# Substitutions in an antibody Fv designed against a HigA antidote protein

The target is a HigA-family addiction module antidote protein from Pseudomonadota.

Target sequence: MTIRRQDVDAGRIDFKDMMRGSRKVYLPHPGRILMQEWLEPLDISAYRLAHELAVPLSRISAILNGKRSISADTALRLARFFSTSPNLWLGLQQAYDLDQERRLSGRQIESAVHPLGREAA

Starting Fv (VH and VL, each numbered sequentially): VH: EVQLVQSGAEVKKPGESLKISCKGSGYTFTDYWIGWVRQMPGKGLEWMGIINPRRSLIRYSPSFQGQVTISADKSISTAYLQWSSLKASDTAMYYCARRFNILLYLEFWGQGTLVTVSS VL: DIQMTQSPSSLSASVGDRVTITCRASQSVYRALNWYQQKPGKAPKLLIYAADNLESGVPSRFSGSGSGTDFTLTISSLQPEDFATYYCQQSWDSPRTFGQGTKVEVK

Co-folded model of the target and the binder:
């Protein structure tokens, strides 16, 4: 599944649709999206990105390798550099985190936590 | 084991076409860019251009734009360099190399393809 | 394009000598500078990446230094297998240009 910059910037990608799917379809880590849809098309190295964002290379490398989340700090820096909203980056991270947690703990949570009985909003 | 295996040496005449190949194995071909480097006899290394095989994104050095065509066939994990009409000045060794995604250096190199263009 | 100029173009040295090769970029490449070794009839081999990091399997007699526009490759005690041509390359911006090379020859 590939999310293109132009589709997100134009509002054509709905993250709810990404979460609707089969348990067989895993959401990519935001770092893979950053690499494939931003760095590769723009021919920008991870080293240059770290320099331009004024962060350690280890932070960028870990994000790109799927070992570190995009924090609010990183999201603000990416948004400024690439002229996006910070919510682009935080939304990608949120969707990934939810997908991962549902696979790890979804049944346990549904078993342990029950919906509050209340009127429809 | 990562390997880049290039097609064999070529002896051609001016005006002939040529397509040389670089086959990658031991890794997921579409995850890495493949670059081409020329080395004319007795001369240094010249960065010619590079291709992302997943999306067919191609970048040429200005010196080589319009002079060669870089392409790839991801179904057989192979990158190509081709000329529509060879010149004697195209006589050189041609290397392909896989680029490291983080720091963009050329980490694994093919063995080279010697192209000789003479009457 | 960022131009890379190596100095010297060639040098003669004996086994055991300390060898120093310099590379200058036409604009800052920060630390995005790599060094390659090429022996006759062989493909180039990466020695150093990001100015001063040794590639796996490269002997510790090789070292790199510098940032910005001026970079140095040093071989602390030249060995018989080190007679080769050395190339710097910037990887800051496209195209990823090479220096013209420095040939290290037996004296």
């Amino acid at each position: 599944m590939t999310i293109r910059r132009q589709d997100v910037d134009a509002g054509r990608i709905d993250f709810k649709d990404m979460m609707r799917g089969s348990r067989k379809v895993y959401l990519p880590h935001p770092g893979r999206i950053l690499m494939q849809e931003w760095l590769e098309p723009l021919d920008i190295s991870a080293y240059r990105l770290a320099h331009e964002l004024a962060v350690p290379l280890s932070r960028i490398s870990a994000i790109l390798n799927g070992k570190r989340s995009i924090s609010a700090d990183t999201a603000l820096r990416l948004a400024r550099f690439f002229s996006t909203s910070p919510n682009l980056w935080l939304g990608l991270q949120q969707a990934y985190d939810l997908d991962q947690e549902r696979r790890l703990s979804g049944r346990q949570i549904e078993s342990a936590v029950h919906p509050l009985g209340r009127e429809a909003a | 084991e990562v390997q880049l295996v290039q097609s064999g040496a070529e002896v051609k005449k001016p005006g002939e076409s040529l397509k040389i190949s670089c086959k990658g194995s031991g890794y997921t071909f579409t995850d890495y860019w493949i670059g081409w480097v020329r080395q004319m006899p007795g001369k240094g290394l010249e960065w010619m251009g590079i291709i992302n095989p997943r999306r067919s994104l191609i970048r040429y050095s200005p010196s080589f734009q319009g002079q060669v065509t870089i392409s790839a066939d991801k179904s057989i994990s192979t990158a190509y360099l081709q000329w529509s009409s060879l010149k004697a000045s195209d006589t050189a060794m041609y290397y392909c190399a896989r680029r490291f995604n983080i720091l963009l250096y050329l980490e694994f190199w093919g063995q080279g393809t010697l192209v000789t263009v003479s009457s | 394009d960022i131009q890379m100029t190596q100095s010297p173009s060639s040098l003669s040295a004996s086994v055991g000598d300390r060898v120093t090769i310099t590379c200058r970029a036409s604009q800052s490449v920060y630390r995005a500078l790599n060094w390659y070794q090429q022996k006759p009839g062989k493909a180039p081999k990466l020695l150093i990446y990001a100015a001063d990091n040794l590639e796996s399997g490269v002997p510790s007699r090789f070292s790199g230094s510098g940032s910005g526009t001026d970079f140095t490759l040093t071989i602390s005690s030249l060995q018989p297998e080190d007679f080769a041509t050395y190339y710097c390359q910037q990887s800051w911006d496209s195209p990823r240009t090479f220096g013209q090379g420095t040939k290290v020859e037996v004296k």

All structures and binding effects described here are predicted, not measured.

## Design 1

The starting Fv receives VH R55Q/L57F/I102V and VL Y30M. VH R55 hydrogen-bonds to the target's Q36 backbone and pairs with its E37, while VH L57 rests on target P41. VH I102 forms main-chain hydrogen bonds with target A46 and Y47, and VL Y30 lies against target Y47 and H51.

The modelled interface deteriorates. No reliable pose emerges, so the cause cannot be located, and the starting Fv remains the parent sequence.

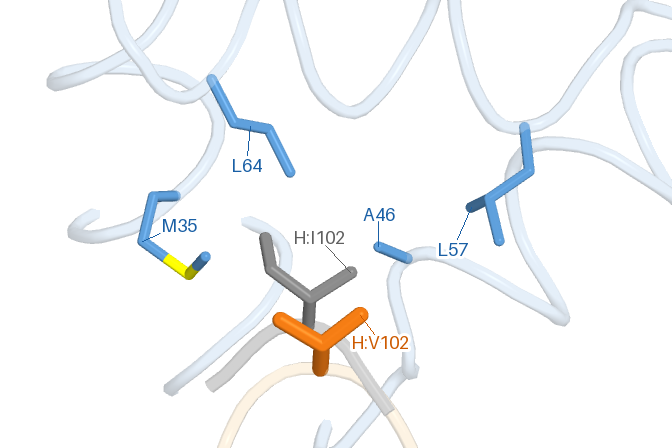
VH I102V near target A46 and L57, with the old side chain gray, the new one orange and target residues blue. Each close-up shows one of several predicted models, with close polar atoms joined by dashes; a bond that most other predictions lack is treated as absent in the text.

## Design 2

VH L57I/R59D alters two CDR-H2 residues. The leucine touches target P41; the arginine hydrogen-bonds to that proline's backbone and forms a salt bridge with target D43.

This design is much less likely to bind, by the model, and is discarded. Its pose is uncertain, but an aspartate facing target D43 would plausibly turn attraction into repulsion.

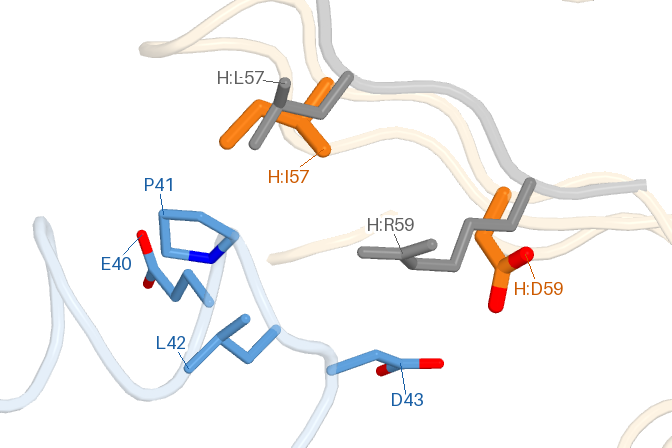
VH L57I/R59D, overlaid on the earlier design's pose, near target P41 and D43.

## Design 3

VH L103M changes a CDR-H3 leucine that lies against target Y47.

The substitution is predicted to strengthen binding and enters the parent sequence. Methionine keeps the tyrosine contact, the pose shifts, and VH R54 gains a salt bridge with target E40. The flexible, unbranched side chain may let the Fv settle more favorably.

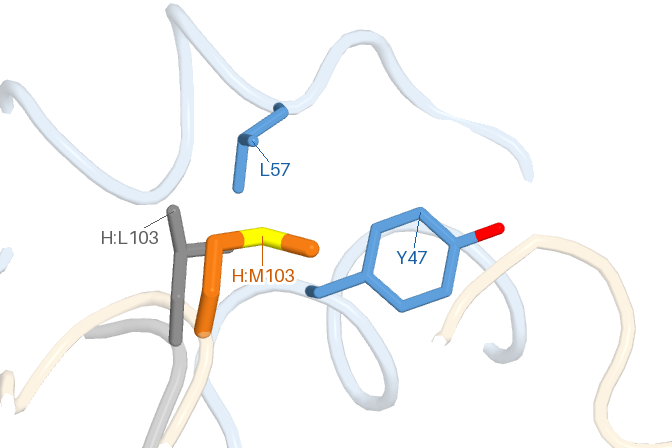
VH L103M with target Y47 and L57.

## Design 4

VH W33Y is combined with VL A32I. The tryptophan, in CDR-H1, covers target E40, and the alanine, in CDR-L1, sits against target Y47.

The pair comes out far behind in the prediction and is dropped. No dependable complex is obtained. A smaller ring might cover the glutamate poorly, or isoleucine might crowd the target tyrosine.

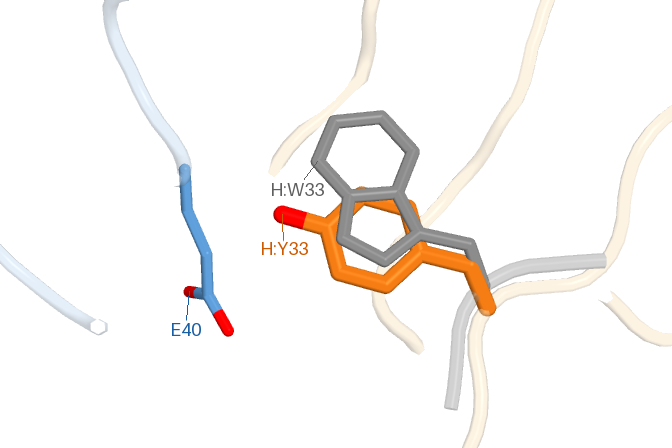
VH W33Y beside target E40.

## Design 5

VH L57F and VL R31V replace a leucine touching target E40 and P41 and an arginine with a backbone hydrogen bond to target Y47.

Together they are expected to hurt considerably, so the parent sequence stands. The Fv cannot be placed with confidence, and contacts offer no explanation.

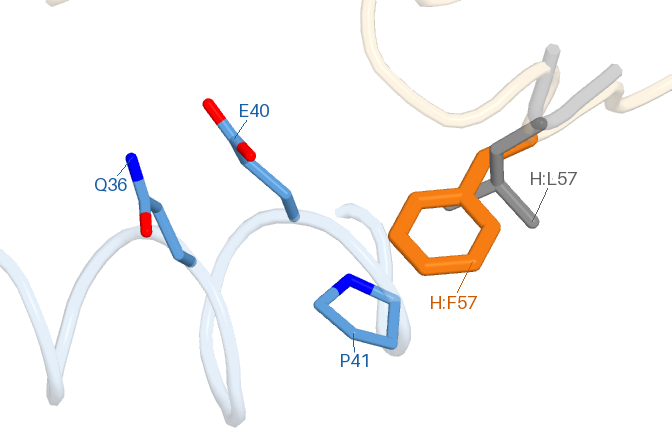
VH L57F near target Q36, E40 and P41.

## Design 6

The substitutions are VH R55D and VL Y30T/S94Q/R96Y. VH R55 engages target Q36 and E37, and VL Y30 touches target H51. In CDR-L3, VL S94 and R96 both hydrogen-bond to target D43, the arginine adding a salt bridge.

Predicted binding weakens sharply, and none is retained. The pose is unresolved, although removing two positive charges and adding a negative one probably suits this acidic surface badly.

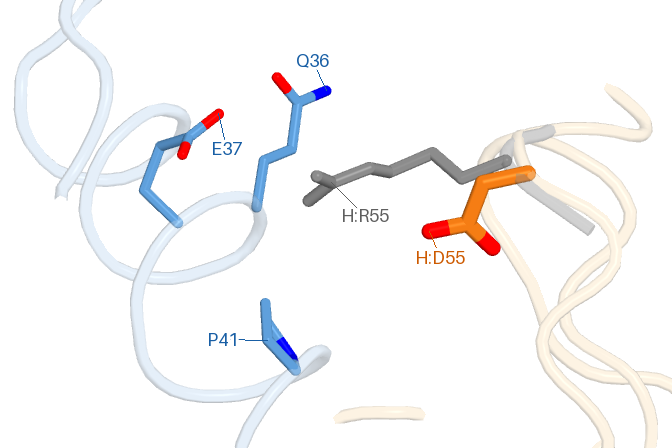
VH R55D near target Q36, E37 and P41.

## Design 7

VH R59G removes a side chain that, in the present parent sequence, hydrogen-bonds to the target's P41 backbone and leans on its D43.

The design is less likely to bind, by the model, and the arginine stays. Glycine makes no persistent target contact. This lone substitution suggests that the arginine's reach and hydrogen-bond donors matter.

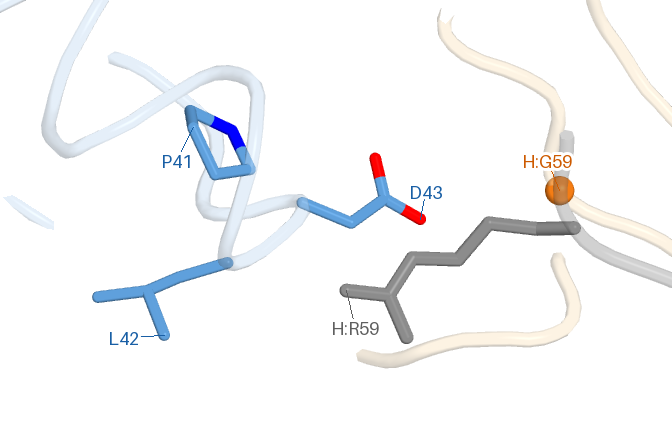
VH R59G with target P41, L42 and D43.

## Design 8

VL Y30E puts an acid in place of the CDR-L1 ring resting on target H51.

It comes out behind in the prediction and is set aside. Glutamate still touches the histidine, but the distant salt bridge between VH R54 and target E40 disappears. Negative charge may be unwelcome here, though the local contacts do not explain the loss.

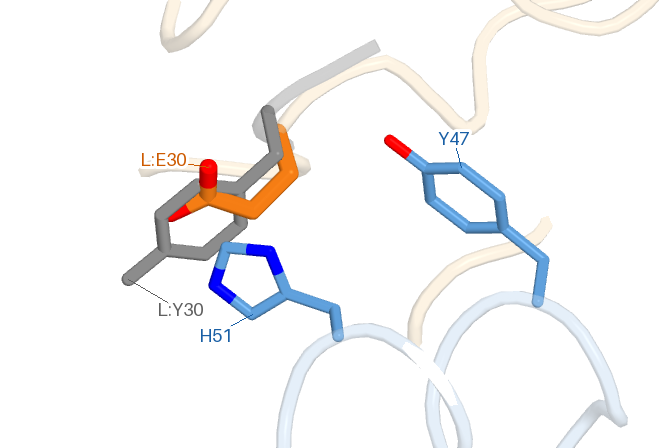
VL Y30E beside target Y47 and H51.

## Design 9

VH R99L and VL S94D alter two partners of target D43, which provide a salt bridge and a hydrogen bond, respectively.

The modelled interface deteriorates severely, leaving the parent sequence unchanged. No trustworthy pose is found. Removing a positive charge while adding a negative one beside the same aspartate is a plausible cause.

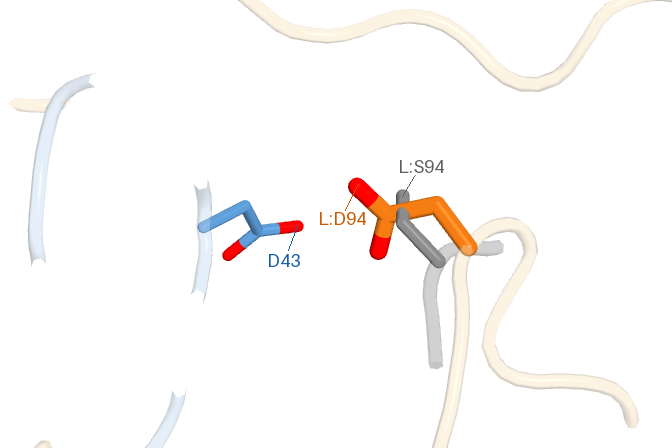
VL S94D, overlaid on the earlier design's pose, beside target D43.

## Design 10

VH L104F is paired with VL R31K. The CDR-H3 leucine contacts target S45, and the arginine makes a backbone hydrogen bond to target Y47.

The combination is expected to help, and both substitutions are carried forward. Phenylalanine spreads across the target's D43, I44 and S45 loop, while lysine preserves the hydrogen bond. Broader packing may explain the gain, but neither change is tested alone.

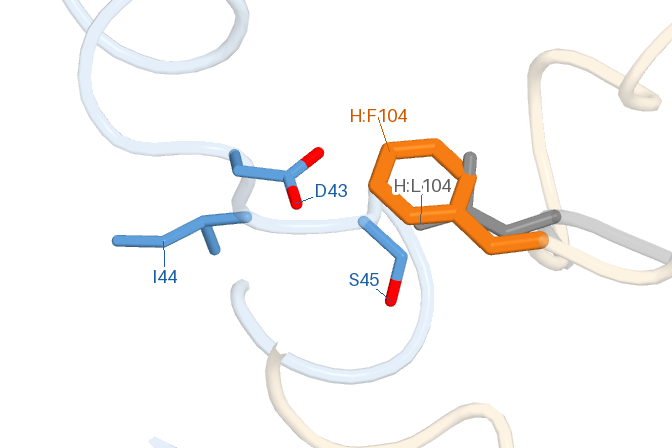
VH L104F with target D43, I44 and S45.

## Design 11

In VH D31S/I102L, the CDR-H1 aspartate has no lasting target contact. The isoleucine touches target A46 and L57 and shares main-chain hydrogen bonds with target A46 and Y47.

The modelled interface improves, making this the new parent sequence. Serine is likewise uninvolved, whereas leucine keeps the existing contacts and also reaches target G11 and S61. Branching farther from the backbone may fit better, although losing the aspartate's charge could also contribute.

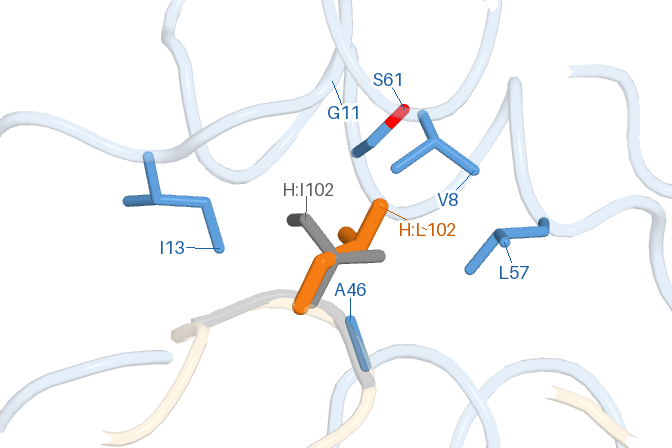
VH I102L, with the old binder overlaid on the new pose, near target G11, A46, L57 and S61.

## Design 12

VH R55N/L57F/F100D accompanies VL Y30T. VH R55 now bonds to the target's Q36 backbone and pairs with its E40, which VH L57 also touches. VH F100 contacts target R12, and VL Y30 contacts target H51.

This set comes out ahead in the prediction and is adopted. VH N55 and F57 only graze the target, VH D100 has no stable contact, and VL T30 still meets the histidine. VH R59 gains a hydrogen bond to the target's E40 backbone and a salt bridge with its D43, against which VL S94 now also rests. Meanwhile, VH R99 loses its salt bridge, VH R54 leaves target Q36, and VH L102 leaves target A46.

The benefit may therefore lie in rearranged neighboring contacts. VH L57F and VL Y30T both appeared in discarded designs, which shows how little a joint result says about each substitution.

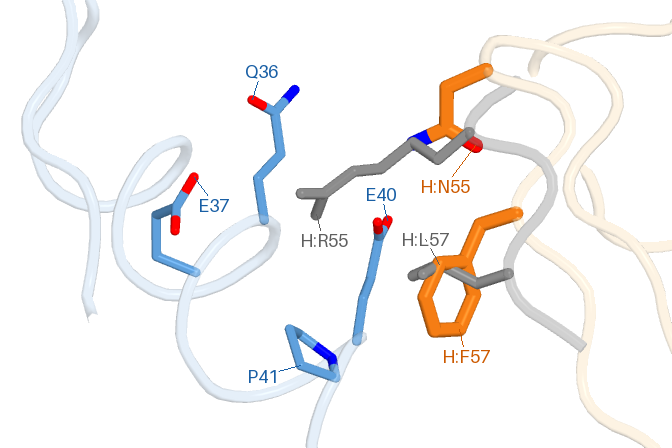
VH R55N/L57F near target Q36, E37, E40 and P41.

## Design 13

VH R59K and VL W92E replace the arginine spanning target E40, P41 and D43 and the CDR-L3 tryptophan covering target Y47, R48, H51 and E52.

They are predicted to weaken binding greatly and are not kept. Lysine merely touches target D43, and VL K31 loses its hydrogen bond. Glutamate pairs with target R48 but approaches the like-charged target E52. One new salt bridge apparently cannot offset the lost hydrogen bonds and aromatic packing.

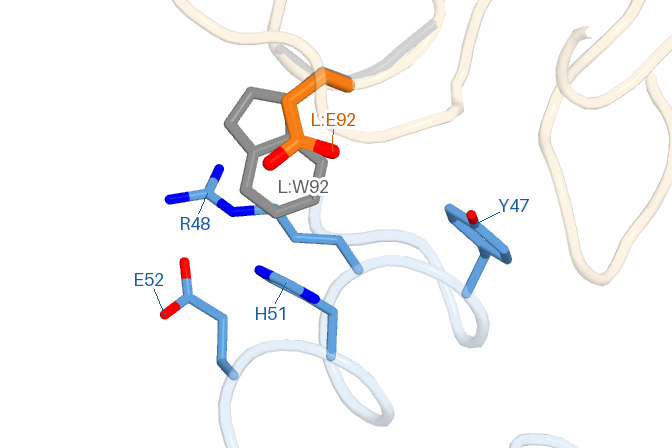
VL W92E with target Y47, R48, H51 and E52.

## Design 14

VL W92E is now joined by VH N52Q/R59Y/L102F. Besides the tryptophan and arginine just described, this replaces an asparagine hydrogen-bonded to target E40 and a leucine touching target S61.

The design falls far behind in the prediction and is discarded. VH Y59 hydrogen-bonds to the target backbone but offers no salt bridge; VH F102 keeps the main-chain bonds and meets target A46 and L64. VH Q52 and VL E92 scarcely reach the target, and VL D93 and S94 lose their bonds to target R48 and D43. Weakened CDR-L3 contacts are one likely cause.

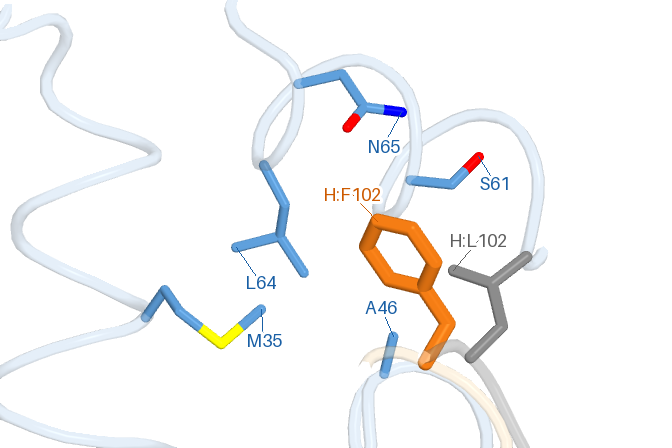
VH L102F near target A46, S61 and L64.

## Design 15

VH L102I/F104Y is combined with VL K31I/S94L. The VH residues lie against target S61 and the target's I44–S45 segment, respectively, while the VL residues hydrogen-bond to target Y47 and D43.

By the model, binding becomes much less likely, and the parent sequence is retained. VH I102 touches target A46 and L57, and VH Y104 adds a hydrogen bond to the target's I44 backbone. However, both VL positions trade hydrogen bonds for packing, VH R59 loses its salt bridge and E40 backbone bond with the target, and VL D93 nears target D43. That aspartate probably suffers from losing polar partners and acquiring an acidic neighbor.

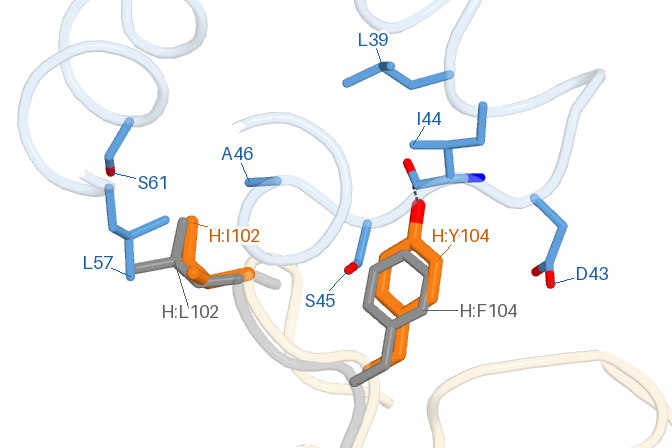
VH L102I/F104Y near target D43, I44, S45, A46 and L57.

## What the predictions favor

Design 12 is the best overall, with a confidently modelled interface and far better predicted binding than the starting Fv. It carries VH D31S/R55N/L57F/F100D/I102L/L103M/L104F and VL Y30T/R31K.

Final sequence: VH: EVQLVQSGAEVKKPGESLKISCKGSGYTFTSYWIGWVRQMPGKGLEWMGIINPRNSFIRYSPSFQGQVTISADKSISTAYLQWSSLKASDTAMYYCARRDNLMFYLEFWGQGTLVTVSS VL: DIQMTQSPSSLSASVGDRVTITCRASQSVTKALNWYQQKPGKAPKLLIYAADNLESGVPSRFSGSGSGTDFTLTISSLQPEDFATYYCQQSWDSPRTFGQGTKVEVK

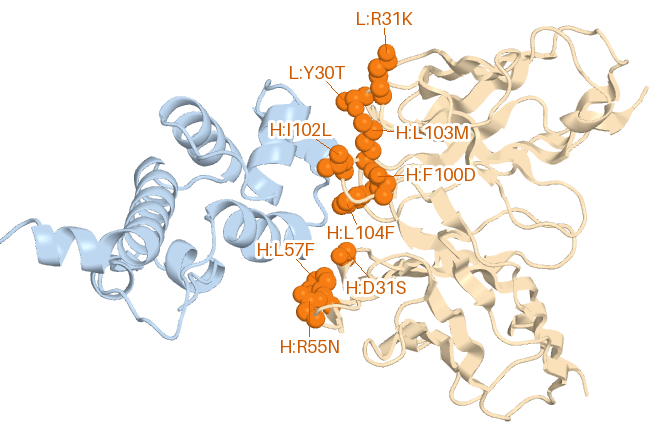
The final complex, with the target pale blue, the Fv pale orange and side chains differing from the start as orange spheres.

On the target's acidic patch, the predictions favor positive charges and hydrogen-bond donors. VH R59, VL S94 and VL R96 surround the loop residue D43, while VH W33, N52 and R54 meet the helical E40.

The adjoining surface appears to want shape-matched, largely nonpolar side chains. VH F104 covers target I44 and S45, VH L102 supports main-chain pairing with target A46 and Y47, and VH M103 and the small VL A32 flank that tyrosine. The broad ring of VL W92 spans the target's Y47–E52 stretch, with VL D93 supplying an acid for target R48.

The predictions disfavor stripping the side chain from VH 59 or placing glutamate at VL 30. With less certainty, since these changes came in groups, they also argue against replacing VL W92 with an acid or exchanging the donors around target D43 for acidic or aliphatic residues.